# Designing a minibinder for an aspartate/glutamate racemase

The target is an aspartate/glutamate racemase from Alphaproteobacteria.

Target sequence: MTLGVLMLDTGFRRFPGDIGAPESFSGPVIFERVPQATAGRIVGIADDGFLAPFVAAGHRLIERGATALTTSCGFLIAYQEALAAKLPVPVATSALLLIPTLGQMLPAGKRVGVLTFSAASLSPAHLTAAGAATDTPVIGLPEGGAFQRAIFEQPGEDGFALREAEAVATAKALVAAHAEIGAIVLECTNLSPHRDAIAAAAGCPAYDLWPLVGLITQGRTRDARA

Starting binder: GFSIFGFSPKFSPKELKALKKLARKALKEQSKAFKKLSKDYDKSRKKASKNPNDKKIQKKAKEISKEYNEFAYFYVELALIELA

A model of the two together, with the target as the first chain:
């Protein structure tokens, strides 16, 4: 059992817990970068312009021994159906896939809320692709804020504390606006390093892509922090 | 909106404490408006998804989305000041 990760073409610093960081894994993992699939091109993706390159990268990972696939960007939910149809292994593109299942598990009157990299980029079509209601509560990291600049501009320095402060503040705003939230799904894989701080600040569980990685690898590839 | 984090002003400890108190007050004053706008945002996305060819509905959803994102950004900046 080897997990393959479909990688965006990115060079920003990733911290432990990020699916794109090799040190995050306690089991076998391999990576395939998709050339020209930058964060700026994939965040908010609504067309099939990168589908063929991601399918080809999936086949290369399978040839290299991957038996399950995930991605480094939750906006690849847009390709979930097509990747699952075209590749002969289980594929989990995004933590957004958790929304329907978590919703069934929450106490009466509680809903899942989403913390996304960019609310302006997360369309109803992305939610529908995940099987989620299009009125799902959503908040995004500040547009043009430090977190987004770290991903788009790649400043090269350790931005962990500033990214965490923004993620925490954004999570607090989400739950302040929505008393019905009983769990938060972290759409962006770069939020996973801050998962525990987000949950503490929000006062409810936060879920990233890791439960789906555990599911599609039958528990043999896990978050090394756990 | 104009972000105070776009500038690098030096605050004394006393000035920072006062700013945090103002941010906490502003968060409290804006909380009800933010809750209402967030509900309108959720409803507008659902309505737009059900009516993809209705130009009036699509235009309204875009207007609400812009208002929501600007307000959410402002609200998060206040929260950052309070947490500092």
């Amino acid at each position: 059992m080897t997990l393959g990760v479909l990688m965006l073409d990115t060079g920003f610093r990733r911290f432990p817990g990020d699916i794109g960081a090799p040190e995050s894994f306690s089991g076998p993992v391999i990576f395939e970068r998709v050339p020209q699939a930058t964060a700026g091109r994939i965040v908010g993706i609504a067309d099939d312009g990168f589908l063929a390159p991601f399918v080809a990268a999936g086949h290369r990972l399978i040839e290299r021994g991957a038996t399950a696939l995930t991605t480094s960007c939750g906006f690849l939910i847009a390709y979930q159906e097509a990747l699952a149809a075209k590749l002969p292994v289980p594929v989990a593109t995004s933590a957004l896939l958790l929304i329907p299942t978590l919703g069934q598990m929450l106490p009466a009157g509680k809903r899942v809320g989403v913390l996304t990299f960019s609310a302006a980029s997360l369309s109803p079509a992305h939610l529908t692709a995940a099987g989620a209601a299009t009125d799902t509560p959503v908040i995004g990291l500040p547009e043009g804020g430090a977190f987004q600049r770290a991903i788009f501009e790649q400043p090269g320095e350790d931005g962990f504390a500033l990214r965490e402060a923004e993620a925490v503040a954004t999570a607090k705003a989400l739950v302040a606006a929505h008393a019905e939230i009983g769990a938060i799904v972290l759409e962006c894989t770069n939020l996973s390093p801050h998962r525990d701080a987000i949950a503490a600040a929000a006062g409810c569980p936060a879920y990233d892509l890791w439960p789906l990685v555990g599911l599609i690898t039958q528990g043999r590839t896990r978050d090394a922090r756990a | 909106g104009f972000s105070i984090f776009g500038f690098s002003p030096k605050f004394s400890p006393k000035e920072l404490k006062a700013l945090k108190k103002l941010a906490r007050k502003a968060l409290k004053e804006q909380s009800k408006a933010f809750k209402k706008l967030s509900k309108d945002y959720d409803k507008s996305r659902k309505k737009a998804s059900k009516n993809p060819n209705d130009k009036k509905i699509q235009k309204k959803a875009k207007e609400i989305s812009k208002e929501y994102n600007e307000f959410a950004y402002f609200y998060v900046e206040l929260a950052l000041i309070e947490l500092a």

All structures and binding outcomes here are computed predictions rather than measurements.

## Along binder helices 2 and 3

Q: Do S49A and L83K give the target a stronger partner than the starting design?

A: No, a weaker one is predicted. In helix 2, A49 loses serine's hydrogen bond to target T134 and its contact with P124. In helix 3, L83 rested against target A169 and K172, whereas K83 puts a positive charge beside that lysine. Either change could be costly.

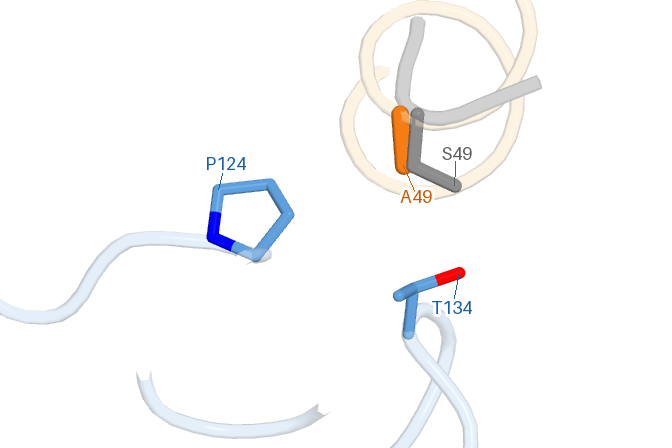
S49A beside target P124 and T134, with the old side chain gray, the new one orange and target residues blue. Only one of the repeated predictions is pictured each time, with dashes for its possible hydrogen bonds; the text follows the consensus of the predictions, so the two can differ.

Q: Is the K46N, V76Y variant a downgrade from the parent, still the starting design?

A: Yes, a large predicted downgrade, with no reliable docking. K46 formed a salt bridge with target D135, which neutral asparagine cannot do. V76 fitted against target P142, A169 and T170, where tyrosine may be too bulky.

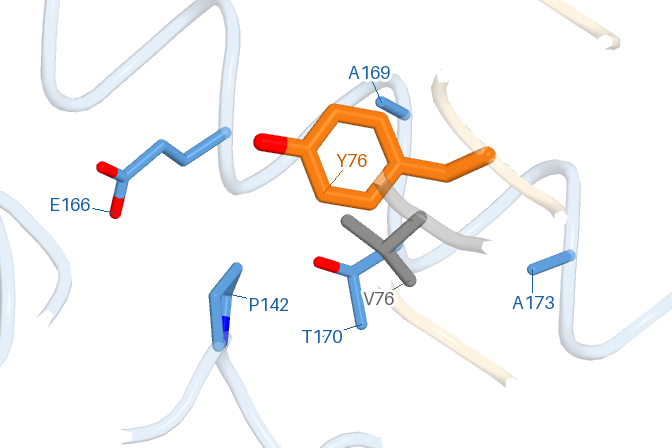
V76Y with target P142, E166, A169, T170 and A173.

Q: Before I order G6E with A61Y, do they hurt binding?

A: No, they are predicted to help, and this variant becomes the parent. Neither position engaged the target before. E6, in helix 1, still does not, while Y61, in helix 3, grazes target L122 and P124. Elsewhere, binder Y41 and D42 gain hydrogen bonds and S49 loses its own, so the contacts offer no clear explanation.

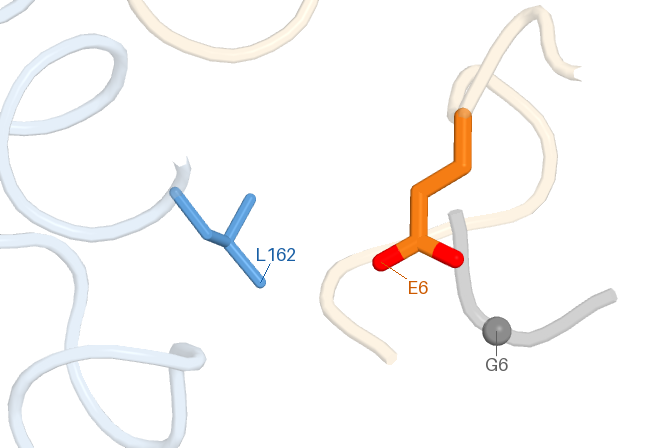
G6E near target L162, with the old binder overlaid on the new pose.

Q: Do F34L and D42A improve complementarity?

A: Yes, predicted binding improves, making this the new parent. L34 keeps phenylalanine's contacts with target A173 and A177. A42 gives up a hydrogen bond to target H178 but stays against D135, plausibly relieving repulsion between neighboring acids. Binder S38 now bonds to H178, and S49 again to T134.

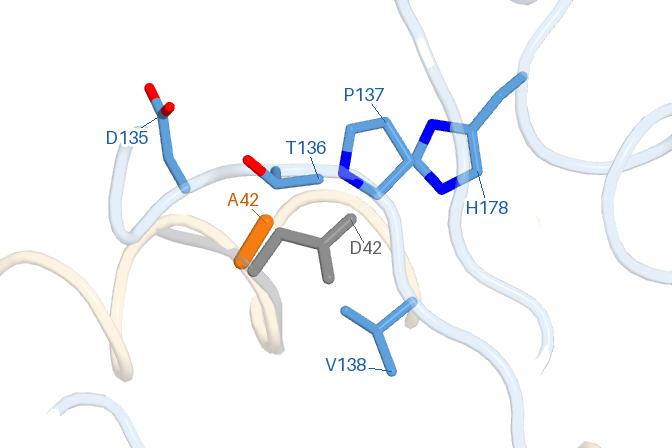
D42A with target D135, T136, P137, V138 and H178.

Q: Do Y41F and S49D make a stronger partner?

A: No, a far weaker one in the model, and the binder repositions. Position 41 moves from skimming target A119 and V138 to touching G203, while D49 loses serine's hold on target P124 and T134. As with S49A, losing that hydroxyl may matter.

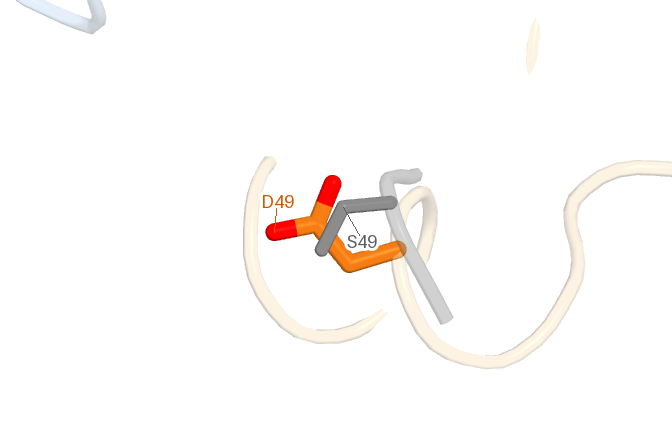
S49D, with the old binder overlaid on the new pose and no target residue close enough to draw.

## Helix 3 and its neighbors

Q: Should we consider N69D with Y75Q a downgrade?

A: Yes, a steep one computationally, leaving the complex uncertain. N69 only brushed target A119 and A120, while Y75 covered A173 and A176. These nonpolar alanines offer little to a new charge or a polar amide.

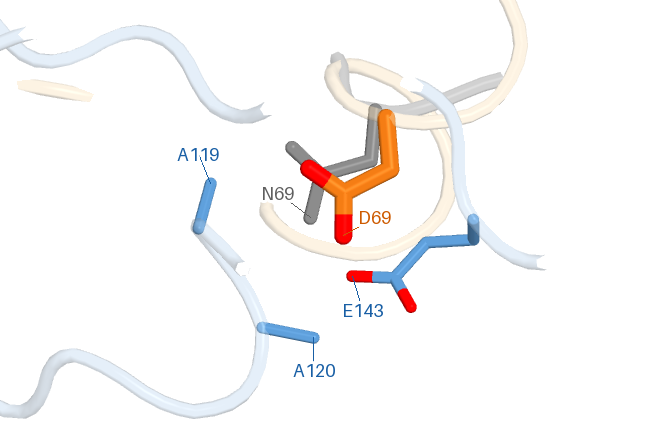
N69D with target A119, A120 and E143.

Q: Would V76D with L83M hurt binding?

A: Yes, predicted binding suffers badly, and no dependable arrangement emerges. Methionine preserves the greasy character that L83 presented to target A169. Aspartate is more suspect, since it brings charge into valine's largely nonpolar site among target P142, A169 and T170.

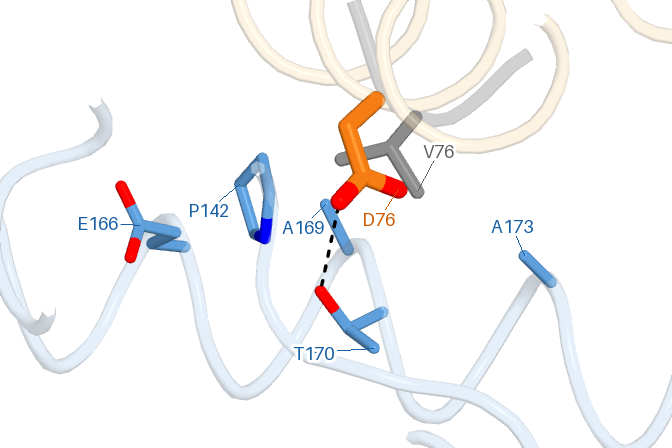
V76D with target P142, E166, A169, T170 and A173.

Q: Do Y61V and Y68W improve the fit?

A: No, modelled binding worsens sharply. The shorter V61 no longer reaches target P124, and binder S49 loses that contact too. W68 retains tyrosine's hydrogen bond to the target's V138 backbone and adds contact with I139, so keeping that bond is evidently not enough.

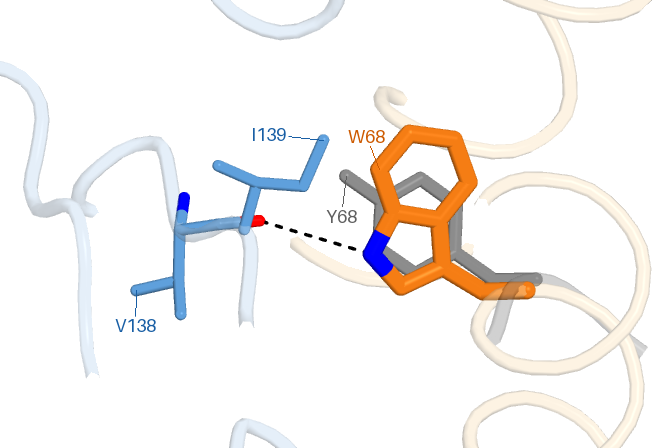
Y68W beside target V138 and I139.

Q: Do L34F and Y73Q give the target a stronger partner?

A: No, an equivalent one is expected, so the parent stays. F34 meets target A173 and A177 as leucine did. Q73 keeps tyrosine's contact with target P142 and adds a hydrogen bond to the E143 backbone, while binder S38 loses its bond to H178.

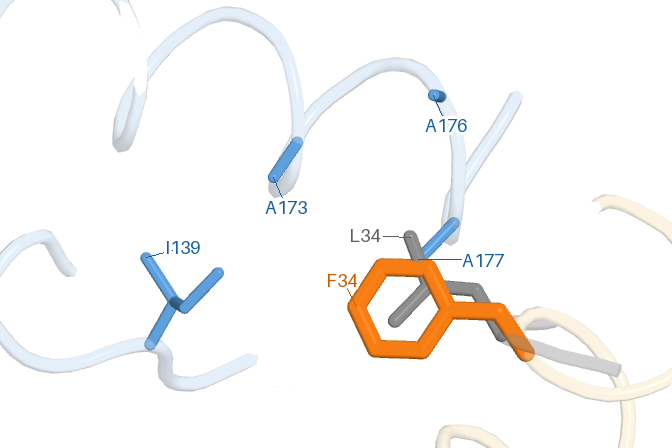
L34F with target I139, A173, A176 and A177.

Q: Is L34F with Y68P a step down?

A: Yes, a large predicted drop, without a trustworthy binding mode. Phenylalanine was just tolerated beside target A173 and A177, which casts suspicion on proline. It cannot donate Y68's hydrogen bond to target V138 and tends to break helices.

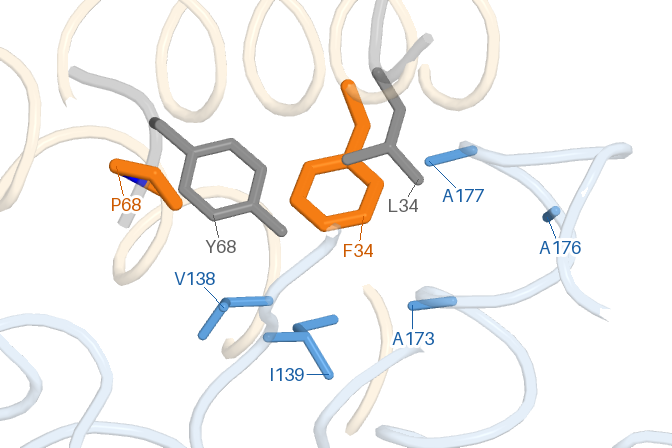
L34F and Y68P with target V138, I139, A173, A176 and A177.

## Polar contacts and the alanine-rich target helix

Q: Before ordering K46W with Y75H, should I expect them to hurt binding?

A: Yes, binding suffers in the prediction. W46 still touches target D135 but cannot form lysine's salt bridge. H75 keeps target A173 and loses A176, consistent with a smaller, more polar ring covering less of the helix.

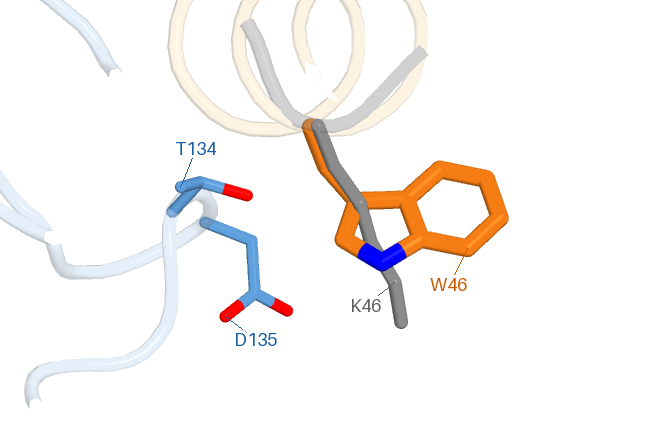
K46W beside target T134 and D135.

Q: Do S38N and Y68F improve complementarity?

A: No, computed binding is much worse, and the binder's placement becomes unclear. Phenylalanine lacks the hydroxyl with which Y68 bonded to the target's V138 backbone. Asparagine may also be too large for serine's hydrogen-bonding spot beside target H178.

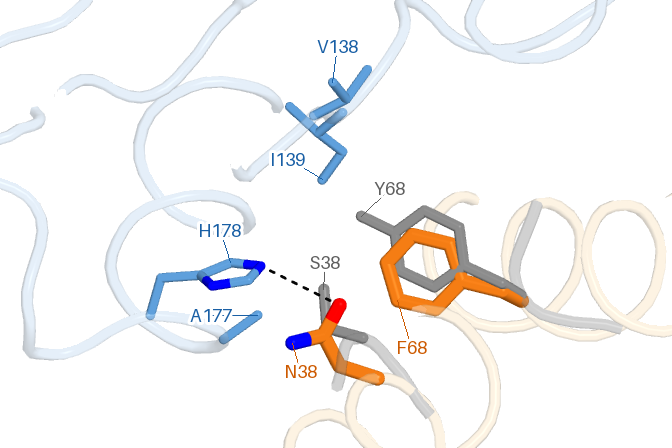
S38N and Y68F with target V138, I139, A177 and H178.

Q: Do L34I and L83P yield a stronger partner?

A: No, a much weaker one is predicted. I34 keeps target A177 but loses A173, perhaps because it branches closer to the backbone. P83 abandons leucine's contact with target A169 and may distort the end of helix 3.

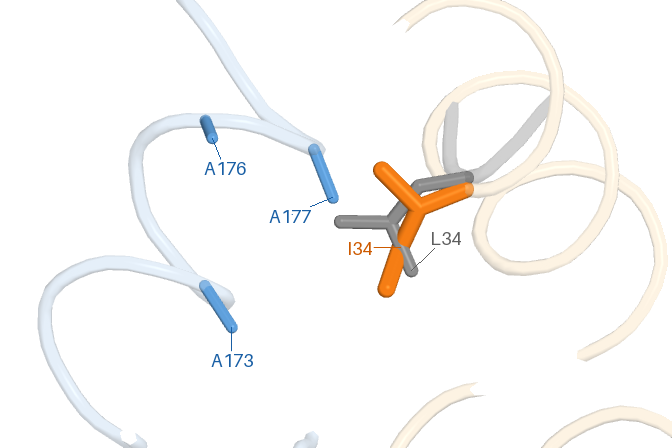
L34I with target A173, A176 and A177.

Q: Does A42S with L83D count as a downgrade?

A: No, the model sees a lateral move, and the parent is retained. S42, small and neutral like alanine, stays against target D135. D83 trades leucine's contact with target A169 for a salt bridge to K172, possibly an even exchange.

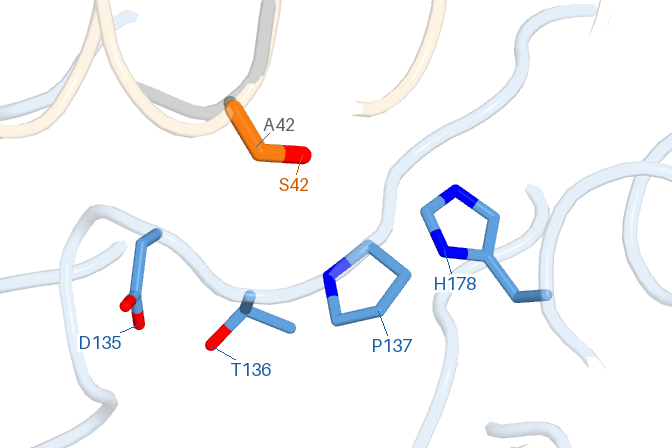
A42S with target D135, T136, P137 and H178.

## The binder's N-terminal region and helix 3

Q: Would G1I with Y68L harm binding?

A: Yes, predicted binding falls sharply. I1 loses the hydrogen bond that glycine's backbone made to target R149. L68 cannot replace tyrosine's bond to target V138 and disengages, while binder V76 loses target T170.

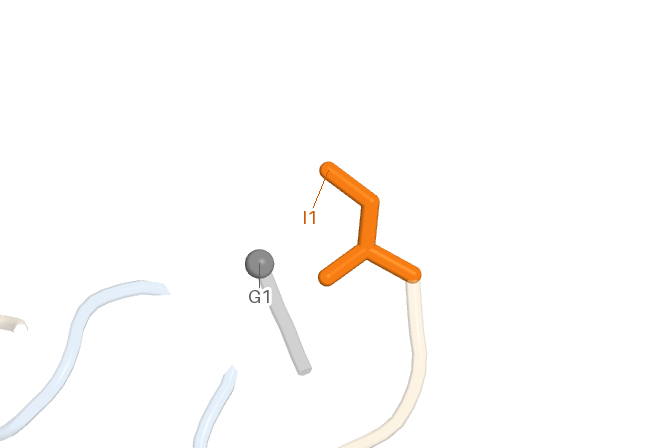
G1I, with the old binder overlaid on the new pose and no target residue close enough to draw.

Q: Do E6D and S38G improve the interface?

A: No, predicted binding is essentially unchanged, and neither is kept. In the current parent, E6 forms a salt bridge with target R149 and touches L162, but the shorter D6 does neither. G38 loses serine's hydrogen bond to target H178, and binder K46 loses its salt bridge. Binder L34 gains target A176, yet the contacts do not really explain the tie.

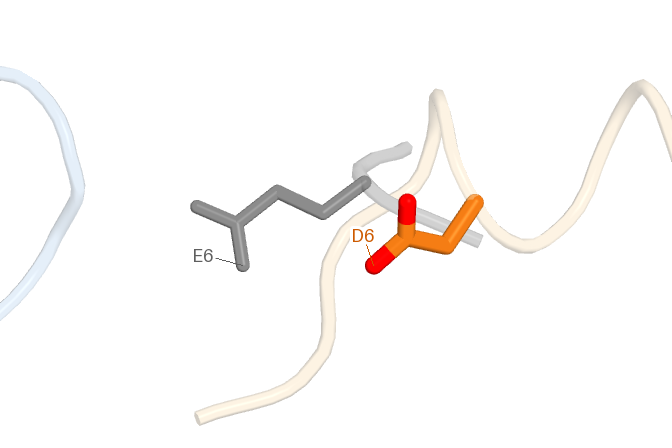
E6D, with the old binder overlaid on the new pose and no target residue close enough to draw.

Q: Do Y73K and A79I give the target a stronger partner?

A: Yes, a stronger one is predicted, and it becomes the parent. K73 keeps contact with target P142 and adds a hydrogen bond to the E143 backbone. Where alanine touched only target A169, I79 also reaches K172 and A173. Q73 made the same bond in a variant that tied, so isoleucine's extra coverage may matter more, though it is never tested alone.

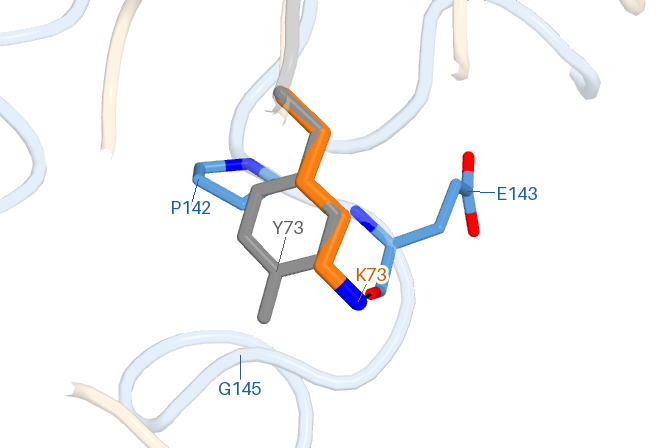
Y73K with target P142, E143 and G145.

Q: Is S65T with L80I a downgrade?

A: No, essentially a sideways step in the prediction, so the parent stands. T65 brushes target A120, which serine did not. I80 keeps target E166 and A169 but loses A165, while binder F2 gains R149. These small shifts may offset each other.

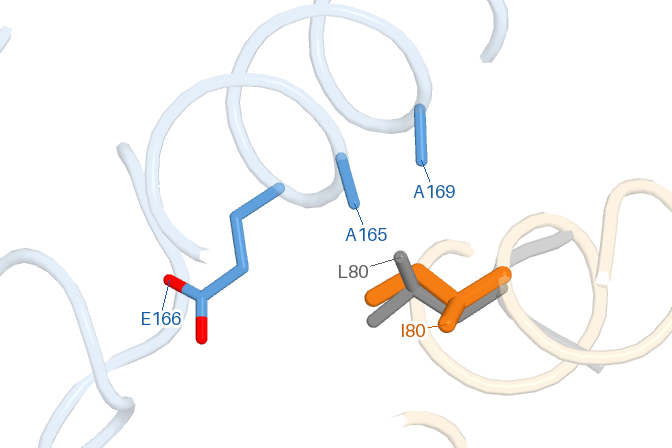
L80I with target A165, E166 and A169.

## What this target wants from a binder

The best design carries G6E, F34L, D42A, A61Y, Y73K and A79I. It is predicted to bind far better than the starting design, with a confidently modelled interface.

Final binder: GFSIFEFSPKFSPKELKALKKLARKALKEQSKALKKLSKDYAKSRKKASKNPNDKKIQKKYKEISKEYNEFAKFYVELILIELA

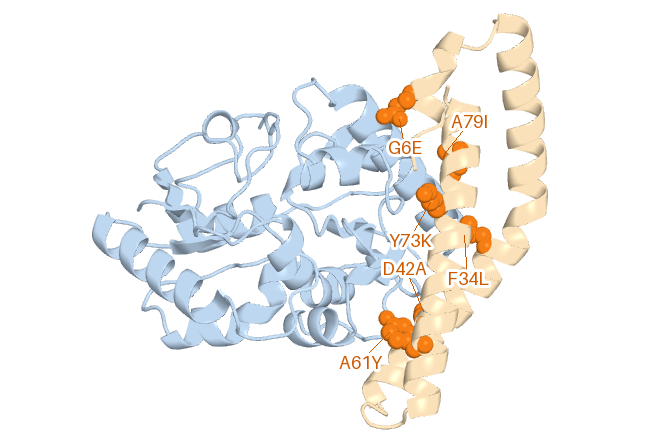
The final complex, with the target pale blue, the binder pale orange and side chains that differ from the start as orange spheres.

Substitutions come in pairs, so preferences at single positions are inferences. The predictions favor hydrophobic coverage of the target helix from A165 to A177, supplied by binder L34, Y75, V76, I79 and L80. Position 76 seems to need a compact nonpolar side chain, while 34 tolerates leucine or phenylalanine.

They also favor hydrogen bonds to the target's T134 to V138 stretch from binder R45, S49 and Y68. Every variant replacing S49 or Y68 fares worse. Beside target D135, a small neutral residue suits binder position 42, and lysine suits 46. Binder Y61 reaches target P124 and K73 bonds to the E143 backbone, while the salt bridge from E6 to target R149 appears dispensable.

The predictions argue against proline in helix 3, charge or bulk at binder position 76, smaller polar residues at 75, and like charges facing target D135 or K172.